# Fitting a minibinder to pyridoxamine 5'-phosphate oxidase

This site on pyridoxamine 5'-phosphate oxidase posed a mixed chemical problem. Hydrophobic side chains lay among lysines and loops with exposed backbone, so a binder had to cover greasy surface while accommodating polar groups that would otherwise bond to water. All structures and binding outcomes here were computed, with no experimental data behind them.

Target sequence: MVKMPKEVKDMIGDPGASRTLATVDADGMVNCVPIGTFSAIDDETIVFADVFLGKTKENLEATKKASVTAWKGMNGYQVKGEFQGFQTSGDLFEKVAKQVKDALKLDIKAVGTIKAKEIYDISVGPDAGKKIA

Starting 71-residue binder: GNFLPDLKTDEEGLAFLRRNGFPVSTLEEGDRYADRLAREFFRDDPEMYRKFKSLPRRARYMIAVLIRENQ

Modelled complex:
Amino acid sequence: MVKMPKEVKDMIGDPGASRTLATVDADGMVNCVPIGTFSAIDDETIVFADVFLGKTKENLEATKKASVTAWKGMNGYQVKGEFQGFQTSGDLFEKVAKQVKDALKLDIKAVGTIKAKEIYDISVGPDAGKKIA
Amino acid sequence: GNFLPDLKTDEEGLAFLRRNGFPVSTLEEGDRYADRLAREFFRDDPEMYRKFKSLPRRARYMIAVLIRENQ
């Protein structure tokens, strides 16, 4: 596992950034969707809510493999990681559930976490594709 | 920090839809587009669709964008 630098955590947690989650099923077919609820909760962990997940949820449960891409303007990062499971109770769940309830008046089904394993710079420029960690 | 955008006005909601690629230029168009997506997405969950319709415009727009997560 690796530690995300501040600029990576900030981009992932920026609701103004474009943020996607790529996953893979047991047969090797990929899926990639936007996720509106990403945040970095510490240096190694990305959190997201299960509000309306479909194939992404199935893939995460089946294969655990995840790639998170976050970008804004010409700057961006990719975090490849491992899904750690969904939580339906506890402090993290309640914190995320409250934020979603306050904004959308909806309950969430669960909170998922992804542990960072590899980090890449995907900004436009000479560092494109560079492995950060 | 907040995971979701803090949309304080309906016009910020329309801008949010447009920023997310929705082809809408008025609140009426935004309302119709968001309702169309929700009607189809919640077609088998009439209680959730009724709840969606009861929400403020800004929340309805955020939900319309979040529906894309289900793909």

Every substitution was made in the binder. Each variant was built on and compared with the template, meaning the best design up to that point.

## Helix 4 and the N-terminal loop

The first variant combined p.Lys51Ala, p.Met62Arg, p.Leu66Phe and p.Glu69Asp, and modelled binding moved sharply downward. The complex could not be placed reliably. In the template, binder Lys51 had bonded to the backbone of target Lys105, while Met62, Leu66 and Glu69 rested on target Leu104, Phe52 and Ile35, respectively. Putting a charge against leucine or shortening the glutamate could have been costly, but no single cause was isolated.

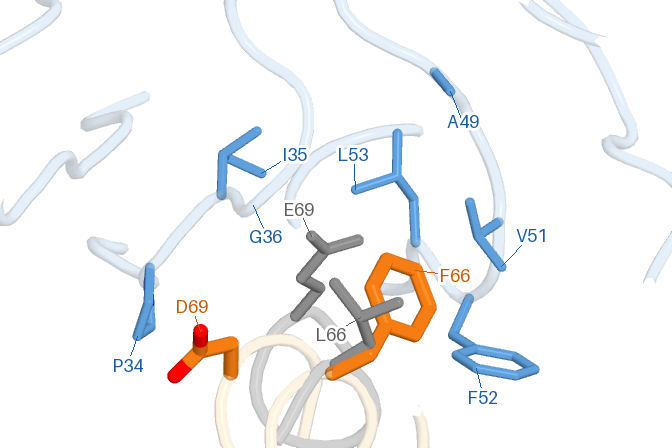
Substitutions p.Glu69Asp and p.Leu66Phe overlaid on the template pose near target Ile35, Gly36 and Phe52, with old side chains gray, new ones orange and target residues blue. Dashes in these pictures mark polar contacts in a single prediction; the text follows the consensus of the predictions, so the two can differ.

Next came p.Asn2Tyr, p.Phe3Thr, p.Phe41Trp and p.Ile63Gln: a much worse predicted binder, again without a dependable pose. Binder Phe3 had lain against target Val47 and Val96, Phe41 against Phe52, and Ile63 against Phe52, Leu104 and Leu106, whereas Asn2 had only grazed the surface. Making two hydrophobic contact residues polar was a plausible explanation, though the other substitutions may have contributed.

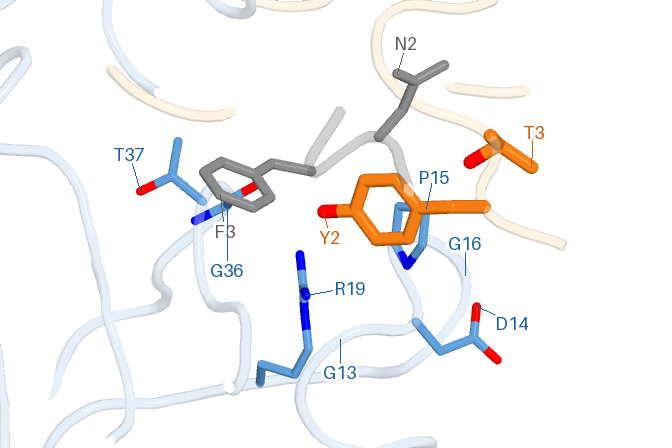
Substitutions p.Asn2Tyr and p.Phe3Thr overlaid on the template pose near target Gly13, Pro15 and Thr37.

With p.Phe3Leu alone, predicted affinity stayed put, and the template was kept. Leucine preserved the contacts with target Thr37, Ser39 and Val96 and the backbone hydrogen bond to Gln99. It no longer reached Val47 but leaned on Gln99 instead. A sizeable hydrophobic group apparently sufficed here, even without an aromatic ring.

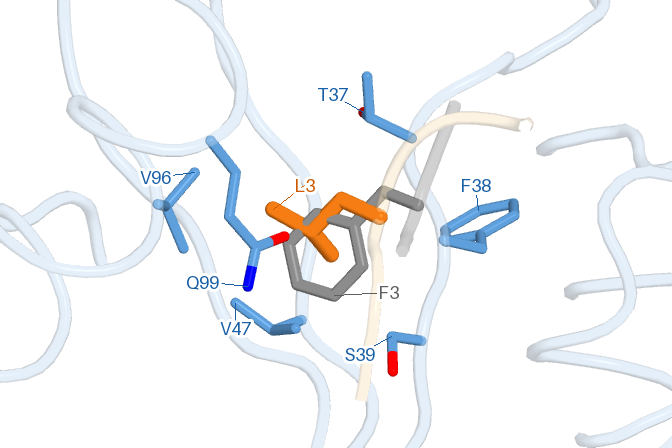
Substitution p.Phe3Leu beside target Thr37, Ser39, Val47, Val96 and Gln99.

For p.Ile67Thr, computed affinity worsened. Threonine still touched target Phe52, but offered the ring less hydrocarbon and brought a hydroxyl with it. Binder Asn70 lost its hydrogen bond to the Phe52 backbone, and the distant N-terminal loop rearranged, with Leu4 leaving target Leu104. The smaller side chain may have let the whole binder sit differently.

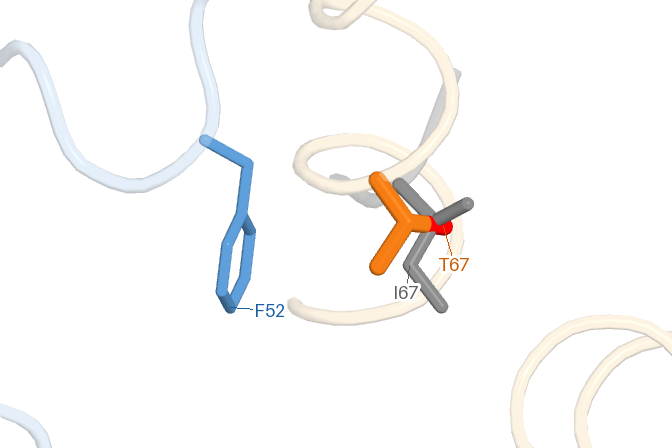
Substitution p.Ile67Thr beside target Phe52.

With p.Glu69Gly installed, the binder was predicted to be far inferior. Glu69 had lain along target Ile35 and hydrogen-bonded to the backbone of Gly36; the glycine variant had no trustworthy pose. Glycine could supply neither side-chain interaction, and its flexibility may also have loosened the end of helix 4.

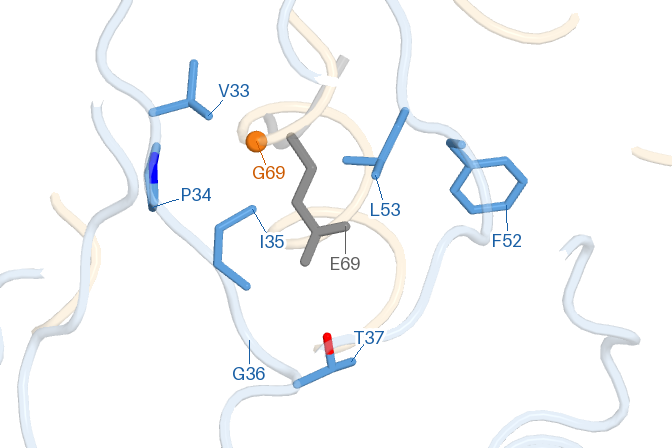
Substitution p.Glu69Gly near target Pro34, Ile35 and Gly36.

The p.Glu69Trp change badly hurt modelled binding and likewise left the pose uncertain. Tryptophan offered ample surface for target Ile35, but no carboxylate to accept a backbone hydrogen bond. Since both a tiny and a bulky replacement fared poorly, the position probably depended on glutamate's particular reach and polar tip.

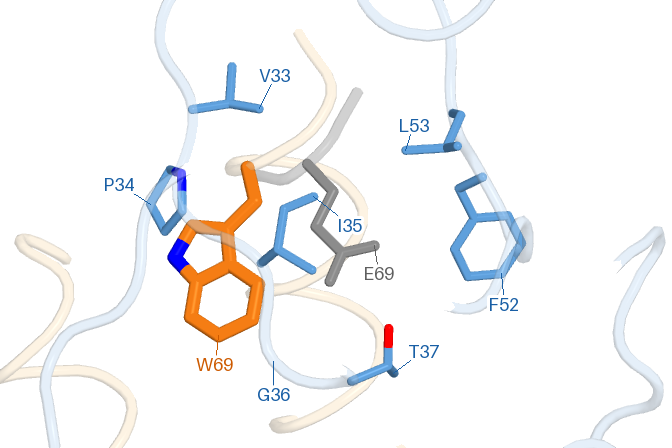
Substitution p.Glu69Trp near target Ile35, Gly36 and Thr37.

After p.Leu7Phe, modelled binding moved neither up nor down, and the substitution was not retained. Neither side chain made lasting contact with the target, so the added ring presumably had nothing there to cover.

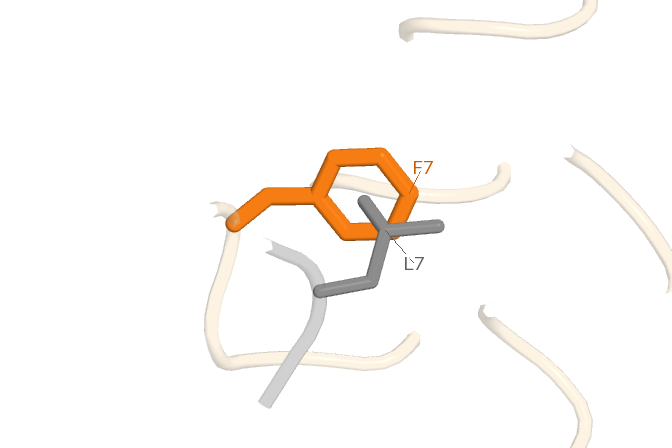
Substitution p.Leu7Phe, with no target residue near enough to draw.

## The edges near target Lys105 and Lys95

Then came p.Leu55Asn: a better predicted binder, which became the template. Leucine had simply rested on target Lys105. Asparagine kept that contact, added Leu104 and hydrogen-bonded to the Leu104 backbone, as a short amide is well suited to do. Binder Ser54 gained a backbone hydrogen bond to Lys105 while Lys51 lost its own bond to that residue, and Leu66 picked up target Val51. This edge seemed to reward a polar partner for its exposed main chain.

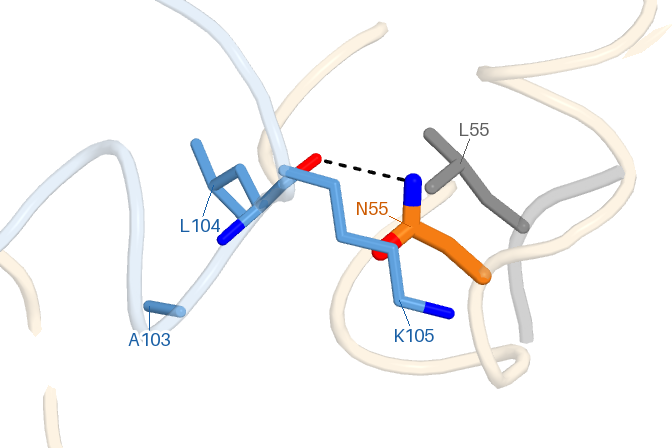
Substitution p.Leu55Asn beside target Ala103, Leu104 and Lys105.

With p.Asn2Glu, expected affinity increased, and this too was carried forward. Asparagine had merely brushed target Phe38, Ser39 and Gln99. The longer, negatively charged glutamate formed a salt bridge with target Lys95, the likeliest source of the gain. Its backbone also bonded to Gln99, while binder Gly1 gave up such a bond.

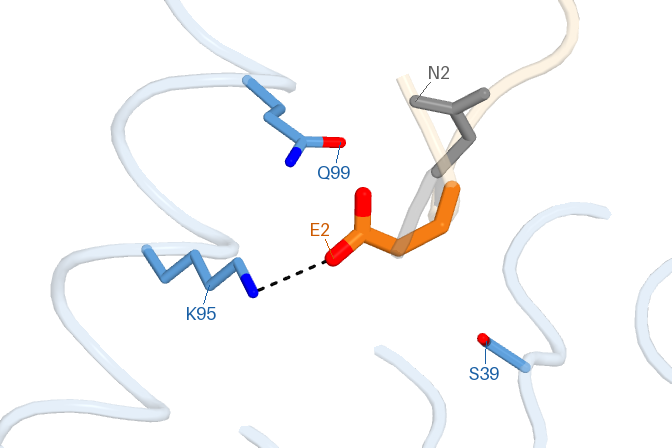
Substitution p.Asn2Glu beside target Ser39, Lys95 and Gln99.

## Around target Pro34 and Phe52

For the combination of p.Phe42Tyr, p.Leu66Glu, p.Arg68Pro and p.Glu69Asp, computed affinity worsened greatly and no credible pose emerged. Binder Phe42 had touched target Phe52, and Leu66 both Val51 and Phe52, so a hydroxyl and a charge were introduced at a hydrophobic patch. Proline could also have disrupted helix 4, and aspartate might have fallen short of target Gly36. These possibilities could not be separated.

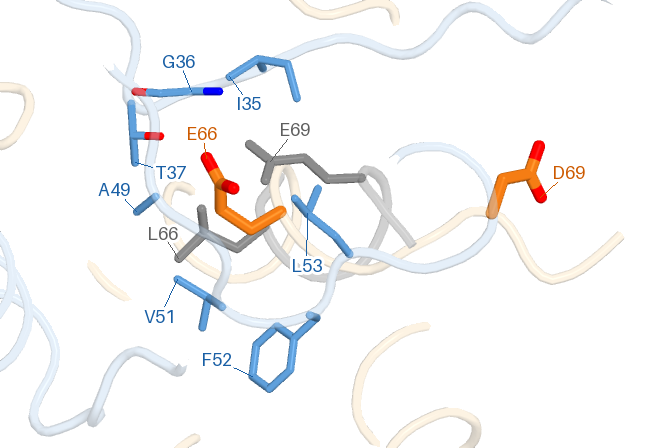
Substitutions p.Glu69Asp and p.Leu66Glu overlaid on the template pose near target Gly36, Val51 and Phe52.

With p.Arg68Val installed, the binder was predicted to be superior and took over as the template. Arginine had made only glancing contact with target Val33 and Pro34. Valine settled against Pro34, and binder Asn70 came to rest on target Phe52. A compact hydrocarbon probably matched the nonpolar proline ring better than a long, flexible cation did.

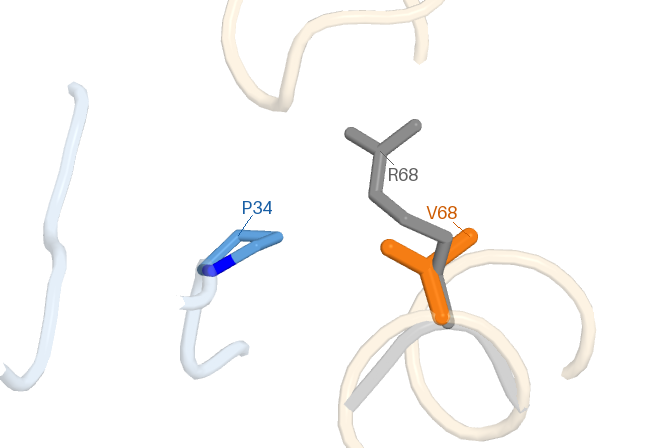
Substitution p.Arg68Val beside target Pro34.

## The two ends of the binder

The p.Phe3Gln change hurt predicted binding. Glutamine hydrogen-bonded to target Ser39, touched Thr37 and Val96, and kept the backbone bond to Gln99, but it lost phenylalanine's packing against Val47, Lys95 and Gln99. Next door, binder Glu2 lost its salt bridge and the hydrogen bonds it had been making to Ser39 and Gln99. Given that leucine had been tolerated, hydrophobic bulk here appeared to help hold the loop in place.

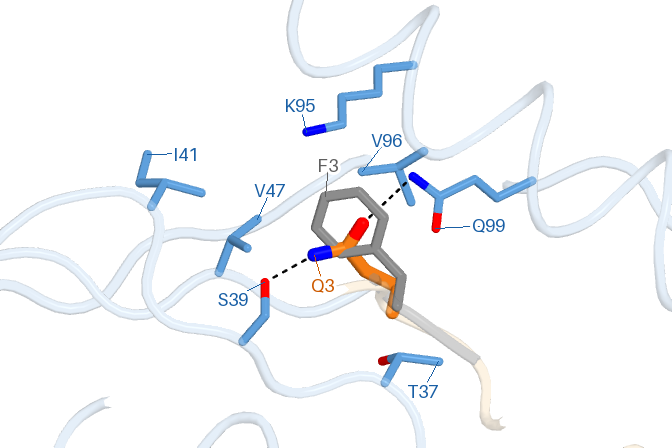
Substitution p.Phe3Gln among target Thr37, Ser39, Val47, Lys95 and Val96.

After p.Gln71Thr, modelled binding stayed about level, so the template stood. Both residues bonded to target Asn31 through their own backbone, which probably explained why the side chain mattered little.

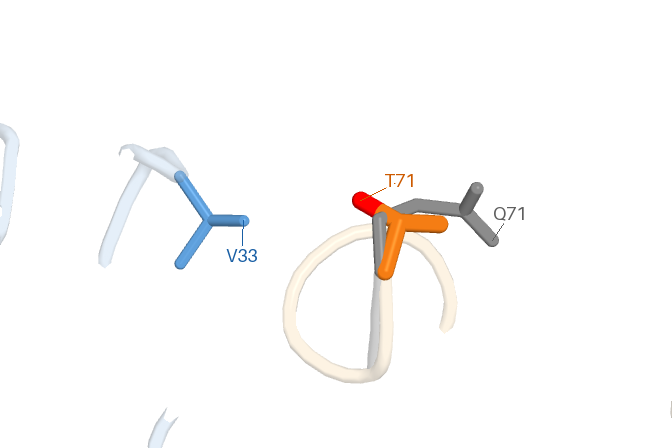
Substitution p.Gln71Thr near target Val33.

Next was p.Leu4Arg: a far worse predicted binder. Leucine had nestled against target Val100 and Leu104, with its backbone bonded to Gln99. Arginine kept none of this and only skimmed Pro15. Binder Phe3 shifted onto target Val100, and Glu2 lost its hydrogen bonds to Ser39 and Gln99. The hydrophobic surface probably could not repay the cost of stripping water from a charged group.

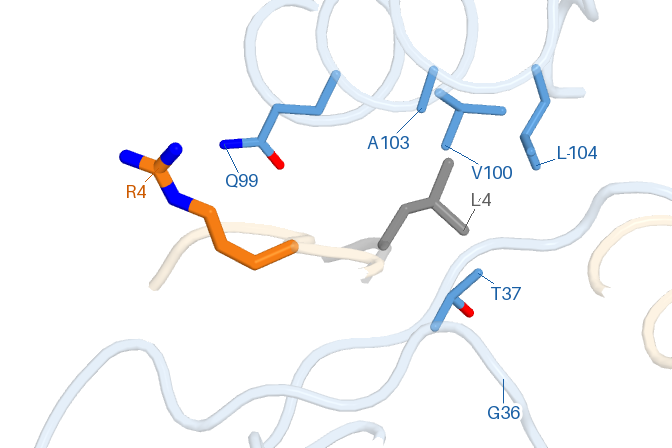
Substitution p.Leu4Arg near target Gln99, Val100 and Leu104.

With p.Leu4Ala, expected affinity decreased, though less steeply. The methyl group still touched target Val100, but the Leu104 contact and the backbone bond to Gln99 disappeared, as did binder Glu2's links to Ser39 and Lys95. A new bond from binder Arg19 to the backbone of target Gly16 did not make up the difference. Alanine seemed chemically suitable but too small.

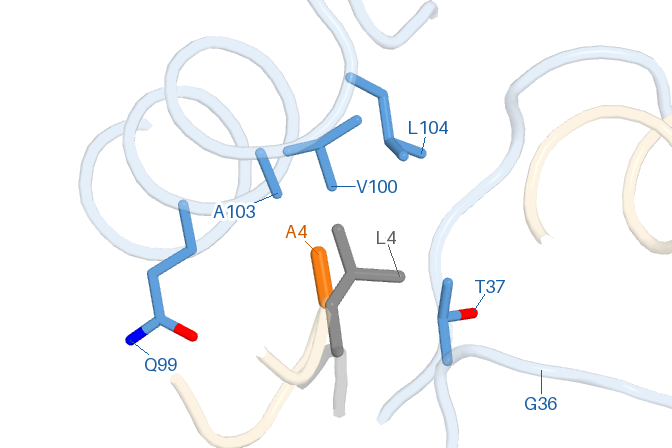
Substitution p.Leu4Ala near target Val100, Ala103 and Leu104.

For p.Leu4Phe, computed affinity worsened greatly, although the ring touched target Val100 and Leu104 and added Thr37. Once more the backbone bond to Gln99 was absent, and binder Glu2 let go of Ser39 and Lys95. All three replacements thus disturbed the neighbouring polar contacts, suggesting that leucine's size and shape seated the loop in a way that hydrophobicity alone could not.

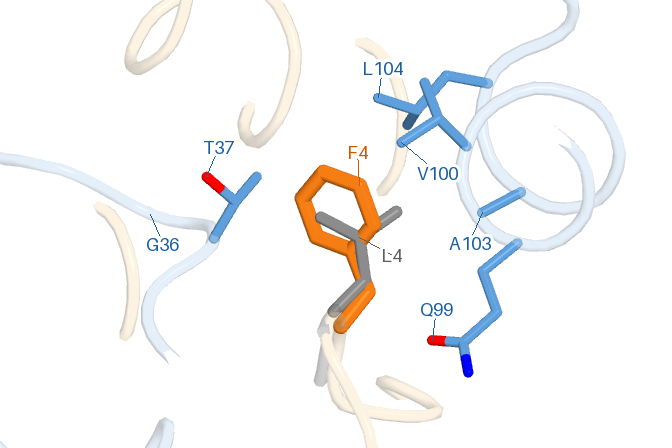
Substitution p.Leu4Phe near target Thr37, Val100 and Leu104.

With p.Ile63Met, p.Val65Gln, p.Glu69Trp and p.Gln71Ala installed, the binder was predicted to be far inferior and could not be docked convincingly. Binder Ile63 had contacted target Leu104 and Leu106, Val65 had brushed Gly36, and Gln71 had bonded to Asn31 through its backbone. Because p.Glu69Trp had caused a similar drop alone, losing the glutamate's hold on Ile35 and Gly36 could have sufficed, and little was learned about the rest.

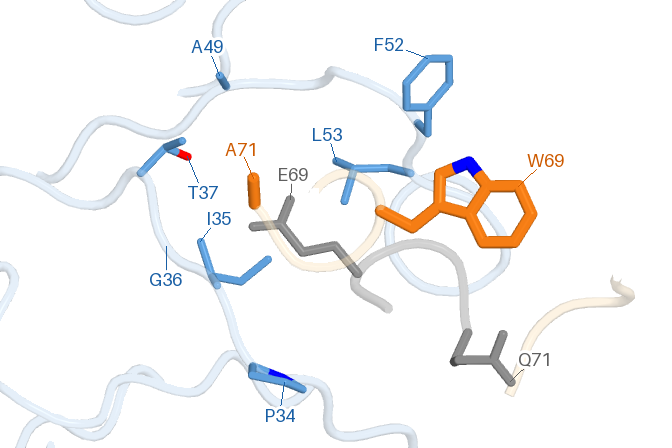
Substitutions p.Glu69Trp and p.Gln71Ala near target Pro34, Ile35 and Gly36.

## The rim and the supporting scaffold

Together, p.Glu2Pro, p.Glu12Ala, p.Gly13Ala and p.Asn55Ala hurt predicted binding. Binder positions 12 and 13 stayed clear of the target. Pro2 lacked the salt bridge to target Lys95 and the bonds to Ser39 and Gln99, while Ala55 lost hold of Leu104 and Lys105. Binder Met48 and Lys51 regained earlier contacts, but Leu4 and Ser54 lost backbone bonds. Removing the polar side chains at 2 and 55 probably explained the decline, although their shares were unknown.

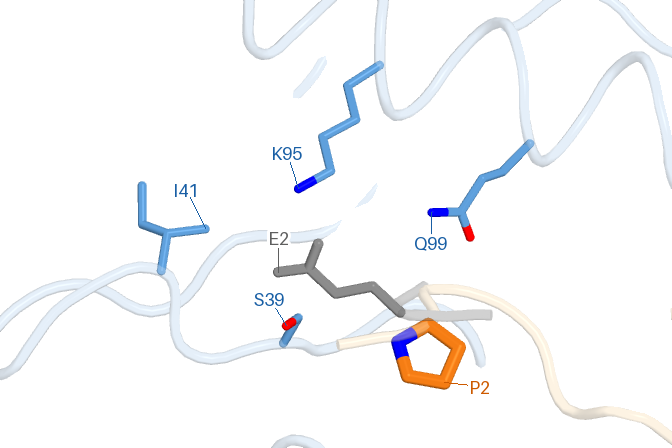
Substitution p.Glu2Pro near target Ser39, Lys95 and Gln99.

After p.Phe22Val, p.Tyr33Glu, p.Pro56Gly and p.Tyr61Phe, modelled binding moved upward, and all four were kept. None of these positions steadily touched the target before or after. Binder Arg19 traded a bond to target Ser18 for one to the Gly16 backbone and packed against Ala17, while Asn70 stopped leaning on Phe52. The contacts did not clearly explain the gain; a subtle adjustment of the fold was possible, and no one substitution could be credited.

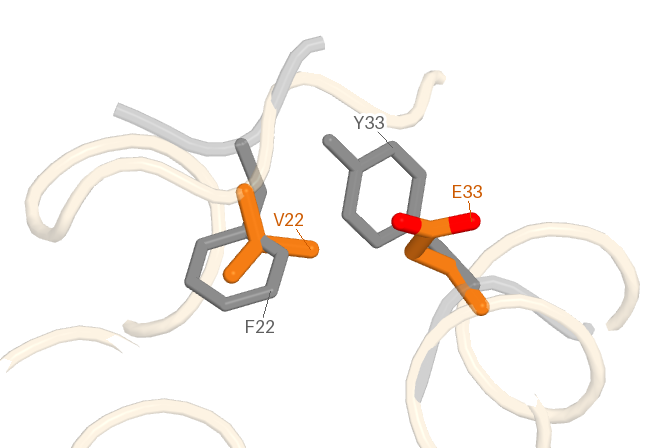
Substitutions p.Phe22Val and p.Tyr33Glu, with no target residue near enough to draw.

## What this target wanted from a binder

That variant was the best overall, with a confidently modelled interface and far better predicted binding than the start. It carried p.Leu55Asn, p.Asn2Glu and p.Arg68Val, plus p.Phe22Val, p.Tyr33Glu, p.Pro56Gly and p.Tyr61Phe.

Final sequence: GEFLPDLKTDEEGLAFLRRNGVPVSTLEEGDREADRLAREFFRDDPEMYRKFKSNGRRARFMIAVLIVENQ

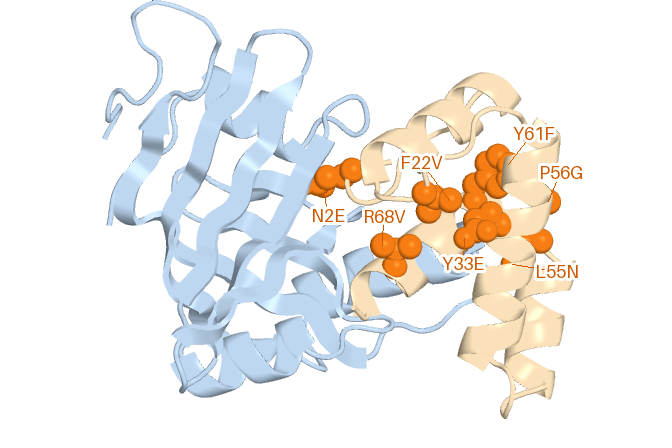
The whole final complex, with the target pale blue, the binder pale orange and side chains that differ from the start shown as orange spheres.

The predictions favored well-fitted hydrophobic side chains on the target's greasy patches. Binder position 3 needed a large nonpolar residue, phenylalanine or leucine, against target Val96. Position 4 preferred leucine against Val100 and Leu104, and position 68 did better with compact valine against Pro34. Binder Phe41, Phe42, Leu66 and Ile67 covered target Phe52, while Met62 and Ile63 met Leu104, although of these only Ile67 was tested alone.

Around those patches, the predictions favored polar groups with specific partners: binder Glu69 at the backbone of target Gly36, Asn55 at the backbone of Leu104, and Glu2 at Lys95. Binder positions 7 and 71 tolerated the replacements tried.

The models argued against replacing Glu69, putting a polar residue at binder position 3 or 67, and making position 4 charged, tiny or aromatic. Substitutions at 3 and 4 that lowered predicted binding also cost Glu2 some of its bonds, so that loop was best treated as a single unit.